User: What is this design aimed at, and how does it sit there? These are the starting sequences.

Target, the bacterial regulatory protein RecX: MQVVNINYSKSKEVFEVVFEDETRLLLNYNIFEKYKVSVDMDFSEAEILEMKYFSDIERAKSRAINYISGKLKTKYEVRLKLKENGFAEDIIDEVLDILEKEEYLNDRVYCEIFIEDKKN

Binder, a 66-residue miniprotein: SSAFRRIRRLFERLMRRARRRVDRAAEEAERNGYDRASLEDLVRAIRVYLSLRDAYFRFLRRNRGQ

A model of the two together, with the target as the first chain:
Amino acid sequence: MQVVNINYSKSKEVFEVVFEDETRLLLNYNIFEKYKVSVDMDFSEAEILEMKYFSDIERAKSRAINYISGKLKTKYEVRLKLKENGFAEDIIDEVLDILEKEEYLNDRVYCEIFIEDKKN
Amino acid sequence: SSAFRRIRRLFERLMRRARRRVDRAAEEAERNGYDRASLEDLVRAIRVYLSLRDAYFRFLRRNRGQ
């Protein structure tokens, strides 16, 4: 599938890659640069699916971190936020695992803070 | 702490400046029809902004509860 046009959306922070069949692929900066996407390049269906998967992971992770930075959240709250933004369930599951491993989420710590607030 | 708040404000100032640079590069790229040179400039601007944001989030995570 040949790339025929590339645009950038400031509000979504993504490159919009347009193919010869007029389908569109939204890529974050990391994936756009990793695959060195440019007009006239040809990508297989498998490569397009791979780019979309990893881009969706990074985009959803970024959205979740921004949401968490305001105040502490549970995994459930983050899941709802990502669903509201339209991410697929398999993407959301992977992002939540990453966020736990990187210690952005800890439901035990959330409960401890909540309990301390109630004591006051 | 006052040191924490000063460092946070510094990050926020640097990120705003870097974001404005991204916005300008994106506007120029749109004006130029997203040619190769404009896209490369935009990517460089985005790289700077995202590097600052990643450092900011690491700073916030390490100082959680401050």

Model: Every structure and every verdict on binding here comes from computation, with nothing measured. The binder has two helices joined by a loop. The first helix and the loop lie against the target's I6, N7, Y8 and K10. The second helix sets L39, L42, V43 and I46 on a patch formed by the target's I6, Y8, F15, Y29 and F32. Further along, binder R47 and R53 form salt bridges with target E33 and E13, and binder F57 and R61 reach the region around target I65, S69 and Y104.

User: What happens in the first round, with Y to N at position 34, in the loop?

Model: Predicted binding is about the same. The binder's Y34 lies across target I6, N7 and Y8, while asparagine trades that packing for a hydrogen bond to the I6 backbone. A few contacts elsewhere drop out too. The new bond may offset the losses, but the parent sequence keeps tyrosine.

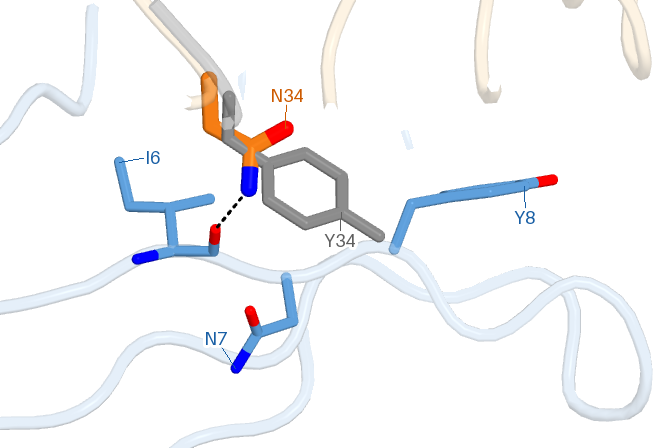
Y to N at position 34 beside target I6, N7 and Y8, with the old side chain in gray, the new one in orange and target residues in blue. The close-ups each come from a single predicted structure, whose polar contacts are dashed; the description keeps to bonds found in a majority of the models.

User: And A to Y at position 26, in the first helix?

Model: This variant is predicted to bind more tightly, and it becomes the parent sequence. Both residues touch target Y8 and K10, but a ring offers more surface to the target's tyrosine and to the carbon chain of its lysine, which probably helps. Nearby, binder D23 switches from packing against K10 to a salt bridge with it, while binder R19 loses its links to K10 and E13.

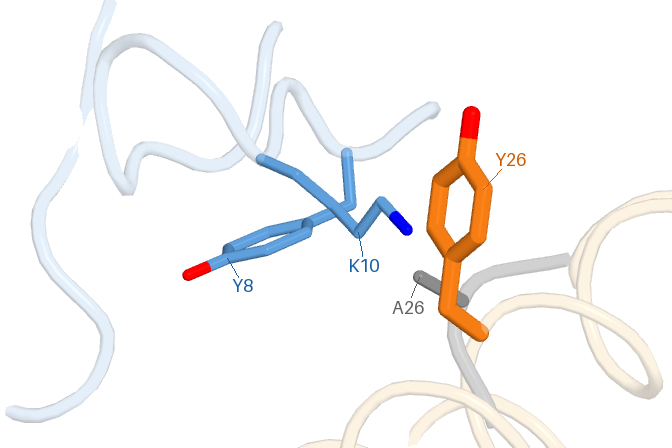
A to Y at position 26, with target Y8 and K10.

User: What about F to D at position 57, in the second helix?

Model: It is predicted to bind far more weakly. The binder's F57 rests on target I65, N66 and S69, and with aspartate the complex has no reliable placement. A likely reason is that a charged group is costly to shield from water beside an isoleucine. F57 stays.

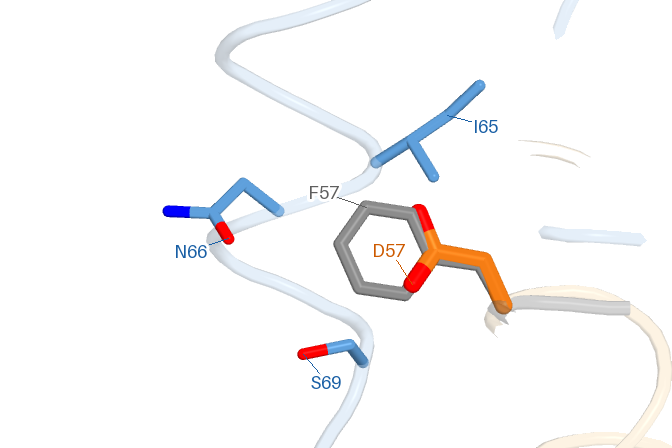
F to D at position 57, overlaid on the parent's pose near target I65, N66 and S69.

User: Does reversing a charge matter, with E to R at position 40?

Model: The prediction hardly moves. Neither side chain at this second-helix position keeps contact with the target, so the charge seems to have little to act on. The parent sequence is unchanged.

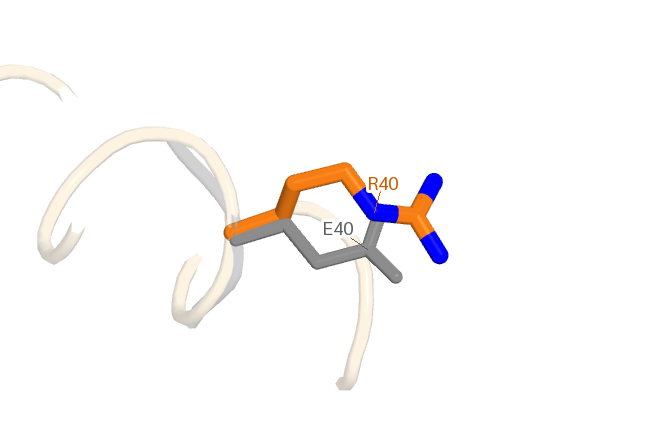
E to R at position 40, with no target residue near enough to draw.

User: How about L to Y at position 42 together with Y to F at position 49?

Model: Predicted binding is much weaker, and both are dropped. In the parent, binder L42 nestles against target Y8 and F15, while Y49 has no lasting target contact. The variant cannot be placed with confidence. Crowding by a tyrosine at 42 is plausible, but the pair does not reveal which mutation is responsible.

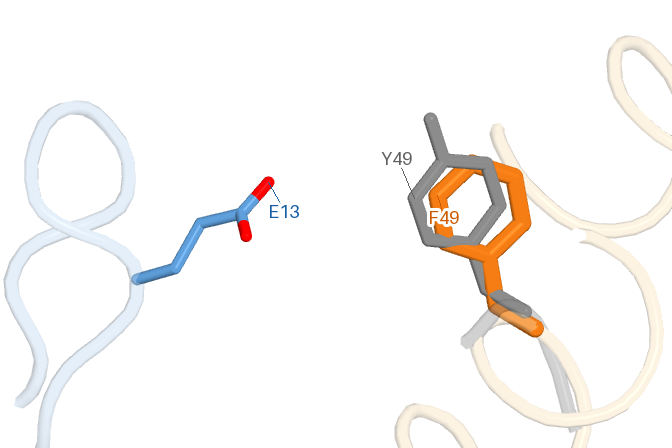
Y to F at position 49, overlaid on the parent's pose near target E13.

User: What does Y to H at position 34 do?

Model: The design is predicted to bind far more weakly, so tyrosine remains. In this parent, binder Y34 covers target I6, N7 and Y8 and hydrogen bonds to the Y8 backbone. Histidine leaves the pose uncertain. Since asparagine is tolerated, albeit in the earlier parent, losing the large ring is an incomplete explanation, and the contacts do not settle it.

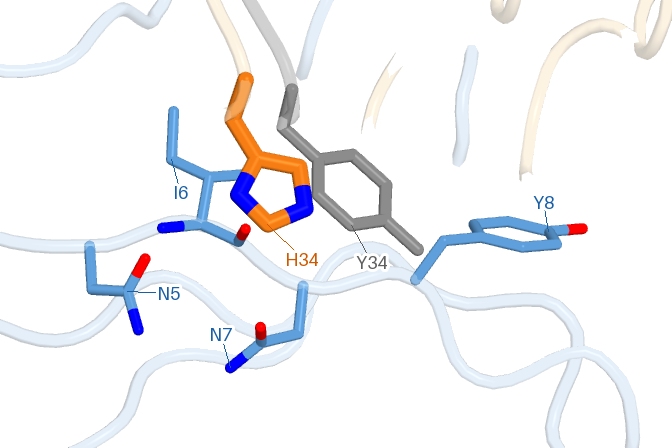
Y to H at position 34, with target N5, I6, N7 and Y8.

User: And L to Y at position 39?

Model: Binding is predicted to weaken sharply. Binder L39, early in the second helix, fits among target I6, F15 and F32, and no dependable pose emerges with tyrosine. This nonpolar corner may lack room for a rigid ring with a hydroxyl group. Leucine is retained.

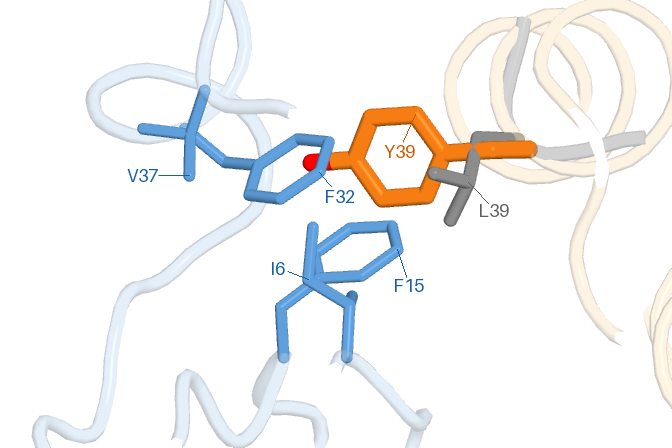
L to Y at position 39, overlaid on the parent's pose among target I6, F15, F32 and V37.

User: What comes of D to I at position 23?

Model: This one is predicted to bind much more weakly and is set aside. Binder D23 pairs with the positive charge of target K10, which isoleucine cannot do, and the variant's placement is unclear. Losing the salt bridge may be the cause, though a branched, greasy residue could also suit this part of the first helix poorly.

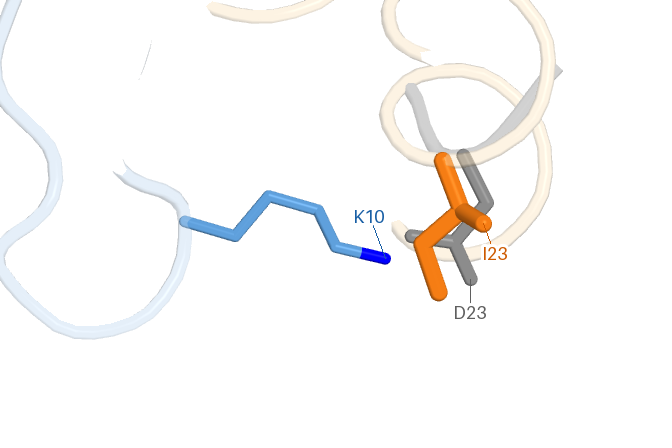
D to I at position 23, overlaid on the parent's pose beside target K10.

User: What about D to E at position 54?

Model: The variant is predicted to bind more tightly and takes over as the parent sequence. Binder D54 only grazes target Y104, and E54 holds no consistent contact, so the contacts do not explain the gain. Glutamate generally suits helices better than aspartate, so it might steady the second helix.

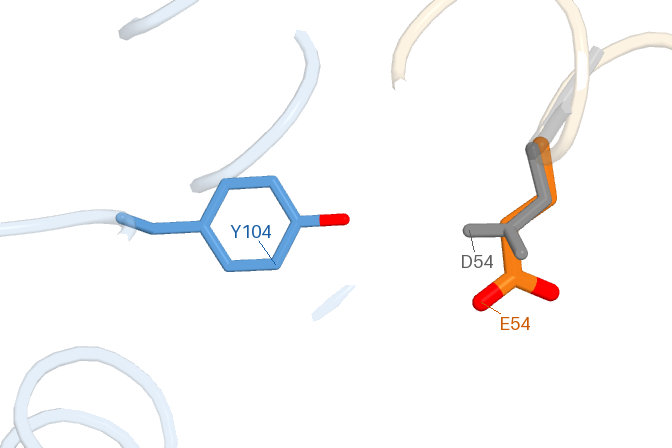
D to E at position 54, with target Y104.

User: How does V to A at position 43 fare?

Model: It is predicted to bind far more weakly. Binder V43 tucks against target F15, F32 and E33, and with alanine there is no trustworthy pose. Removing valine's branches probably leaves a gap beside the aromatic rings. The parent keeps V43.

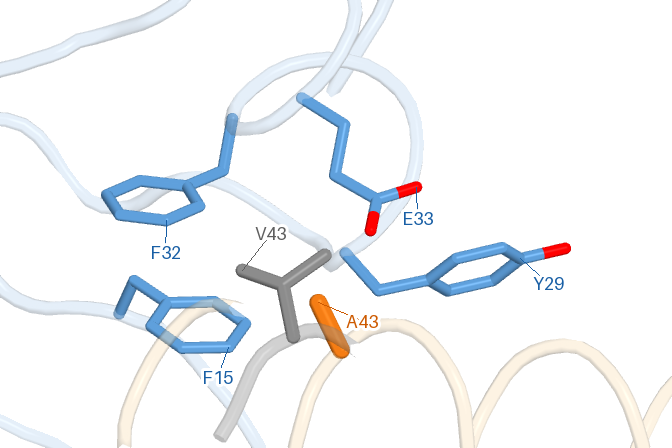
V to A at position 43, with target F15, Y29, F32 and E33.

User: And V to S at position 43, with I to L at position 46?

Model: Again predicted binding is much weaker, and neither is kept. Binder I46 sits a helical turn beyond V43, against target Y8, F15 and Y29, and the variant has no well-defined placement. A small, polar serine failing to fill position 43 would agree with the alanine result, but leucine's share cannot be separated out.

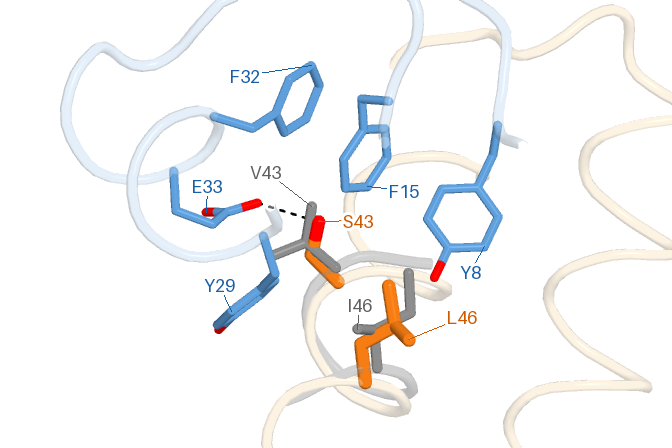
V to S at position 43 and I to L at position 46, with target Y8, F15, Y29, F32 and E33.

User: What about F to V at position 57?

Model: Predicted binding stays level, and F57 remains. Valine gives up the contact with target N66 but still meets I65 and S69. Taken with the aspartate result, this suggests that nonpolar character matters more here than an aromatic ring.

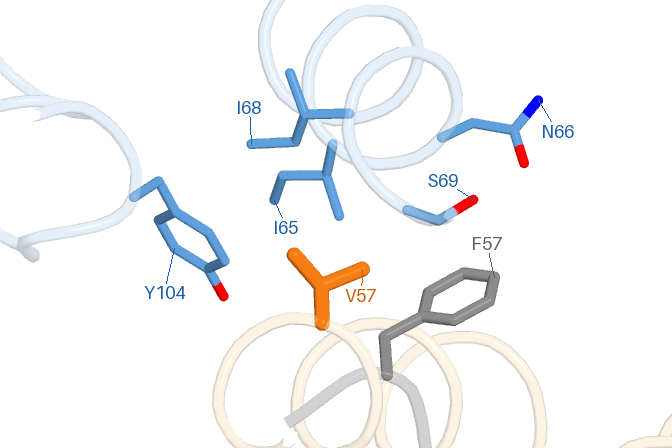
F to V at position 57, with target I65, N66, I68, S69 and Y104.

User: And R to K at position 58?

Model: There is no appreciable change in predicted binding. Both positive side chains merely brush target Y104. Elsewhere, binder V43 and R47 gain contacts with target Y29, while binder L42 loses F15. The parent sequence stands.

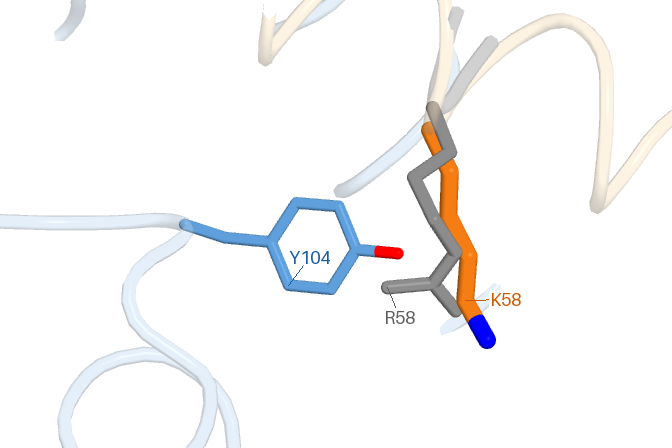
R to K at position 58, with target Y104.

User: What happens with I to V at position 46 plus R to I at position 61?

Model: The pair is predicted to bind far more tightly, and both enter the parent sequence. Binder V46 keeps target Y8 and Y29 but no longer reaches F15. Late in the second helix, R61's hydrogen bond to the target E103 backbone gives way to I61 packing against I68, S69 and Y104. Binder E54 also gains a hydrogen bond to target S62, and R58 meets I65 as F57 leaves it. Nonpolar packing at 61 is an appealing explanation, but neither mutation appears alone, so neither can take the credit.

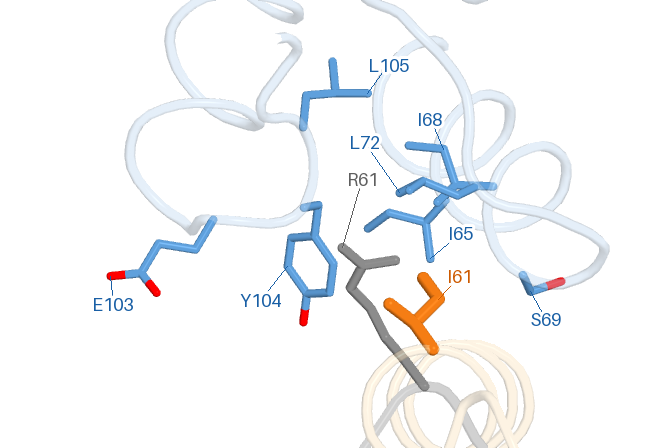
R to I at position 61, with target I65, I68, S69, L72, E103, Y104 and L105.

User: How about R to G at position 58 and L to A at position 60?

Model: Binding is predicted to be about the same, so the parent stays. Binder R58 now packs against target I65 and Y104, hydrogen bonds to Y104 and forms a salt bridge with E102. Glycine loses nearly all of this, alanine loses L60's contact with target S69, and the bond from binder E54 to S62 disappears. However, binder F57 regains I65, and R58's positive charge no longer sits near target K61, which may compensate.

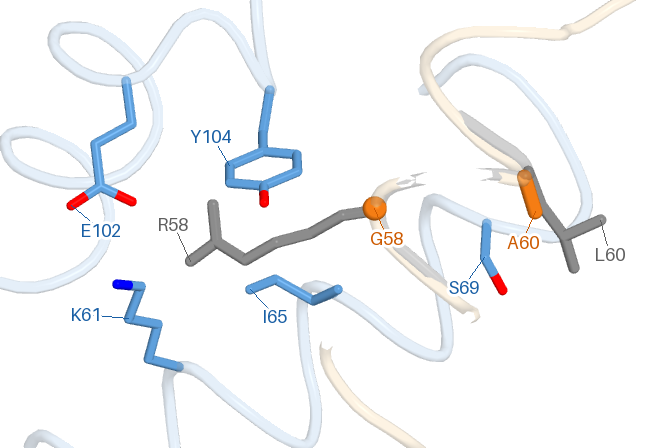
R to G at position 58 and L to A at position 60, with target K61, I65, S69, E102 and Y104.

User: And R to K at position 47 with L to M at position 50?

Model: The prediction is essentially unchanged, and neither carries forward. Lysine preserves the packing on target Y29 and the salt bridge with E33, while methionine lies against E13 and Y29 as leucine does. Similar chemistry appears to do the same work. Further along, binder F57 replaces R58 against target I65, and E54 loses its bond to S62.

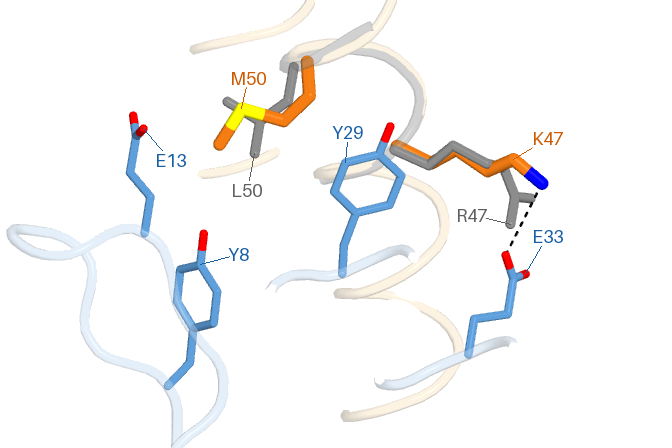
R to K at position 47 and L to M at position 50, with target Y8, E13, Y29 and E33.

User: What does V to W at position 46 do?

Model: It is predicted to bind much more weakly. Binder V46 fits against target Y8 and Y29, and with tryptophan the binder finds no convincing position. A space that accepts valine or isoleucine is probably too small for fused rings. V46 stays.

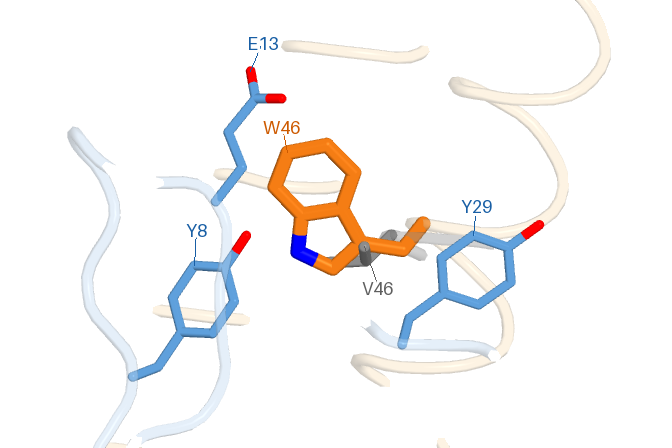
V to W at position 46, with target Y8, E13 and Y29.

User: And E to R at position 40, in this parent?

Model: As before, predicted binding holds steady. Neither residue engages the target consistently, and glutamate stays.

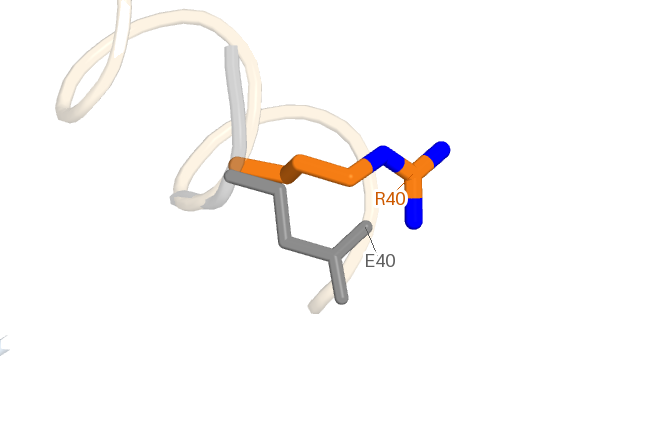
E to R at position 40, with no target residue within drawing range.

User: Which design is best overall?

Model: The one combining A to Y at position 26, I to V at position 46, D to E at position 54 and R to I at position 61. It is predicted to bind far more tightly than the start, with a confidently modelled interface.

Its sequence: SSAFRRIRRLFERLMRRARRRVDRAYEEAERNGYDRASLEDLVRAVRVYLSLREAYFRFLIRNRGQ

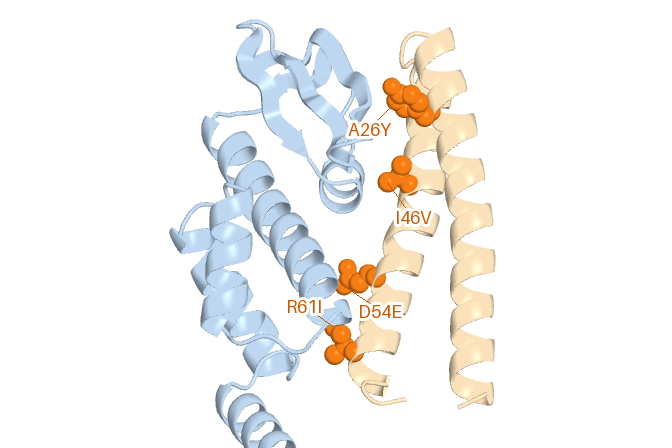
The final complex, with the target in pale blue, the binder in pale orange and side chains that differ from the start as orange spheres.

User: So what does this target want from a binder?

Model: The predictions favor compact nonpolar side chains on its aromatic patch: leucine at binder positions 39 and 42, valine at 43 and valine or isoleucine at 46. Around target Y8 and K10, they favor tyrosine at 26, aspartate at 23 and tyrosine at 34, where asparagine is also tolerated in the starting design. A positive residue at 47 and leucine or methionine at 50 suit the area around target Y29, while binder R53 pairs with target E13. Toward target I68, S69 and Y104, they favor glutamate at 54, a nonpolar residue at 57 and isoleucine at 61, the last supported only alongside V46. Positions 40, 58 and 60 appear more forgiving.

They argue against bulky rings at 39 and 46, and possibly 42, and against shrinking 43. They also disfavor histidine at 34, isoleucine at 23 and aspartate at 57.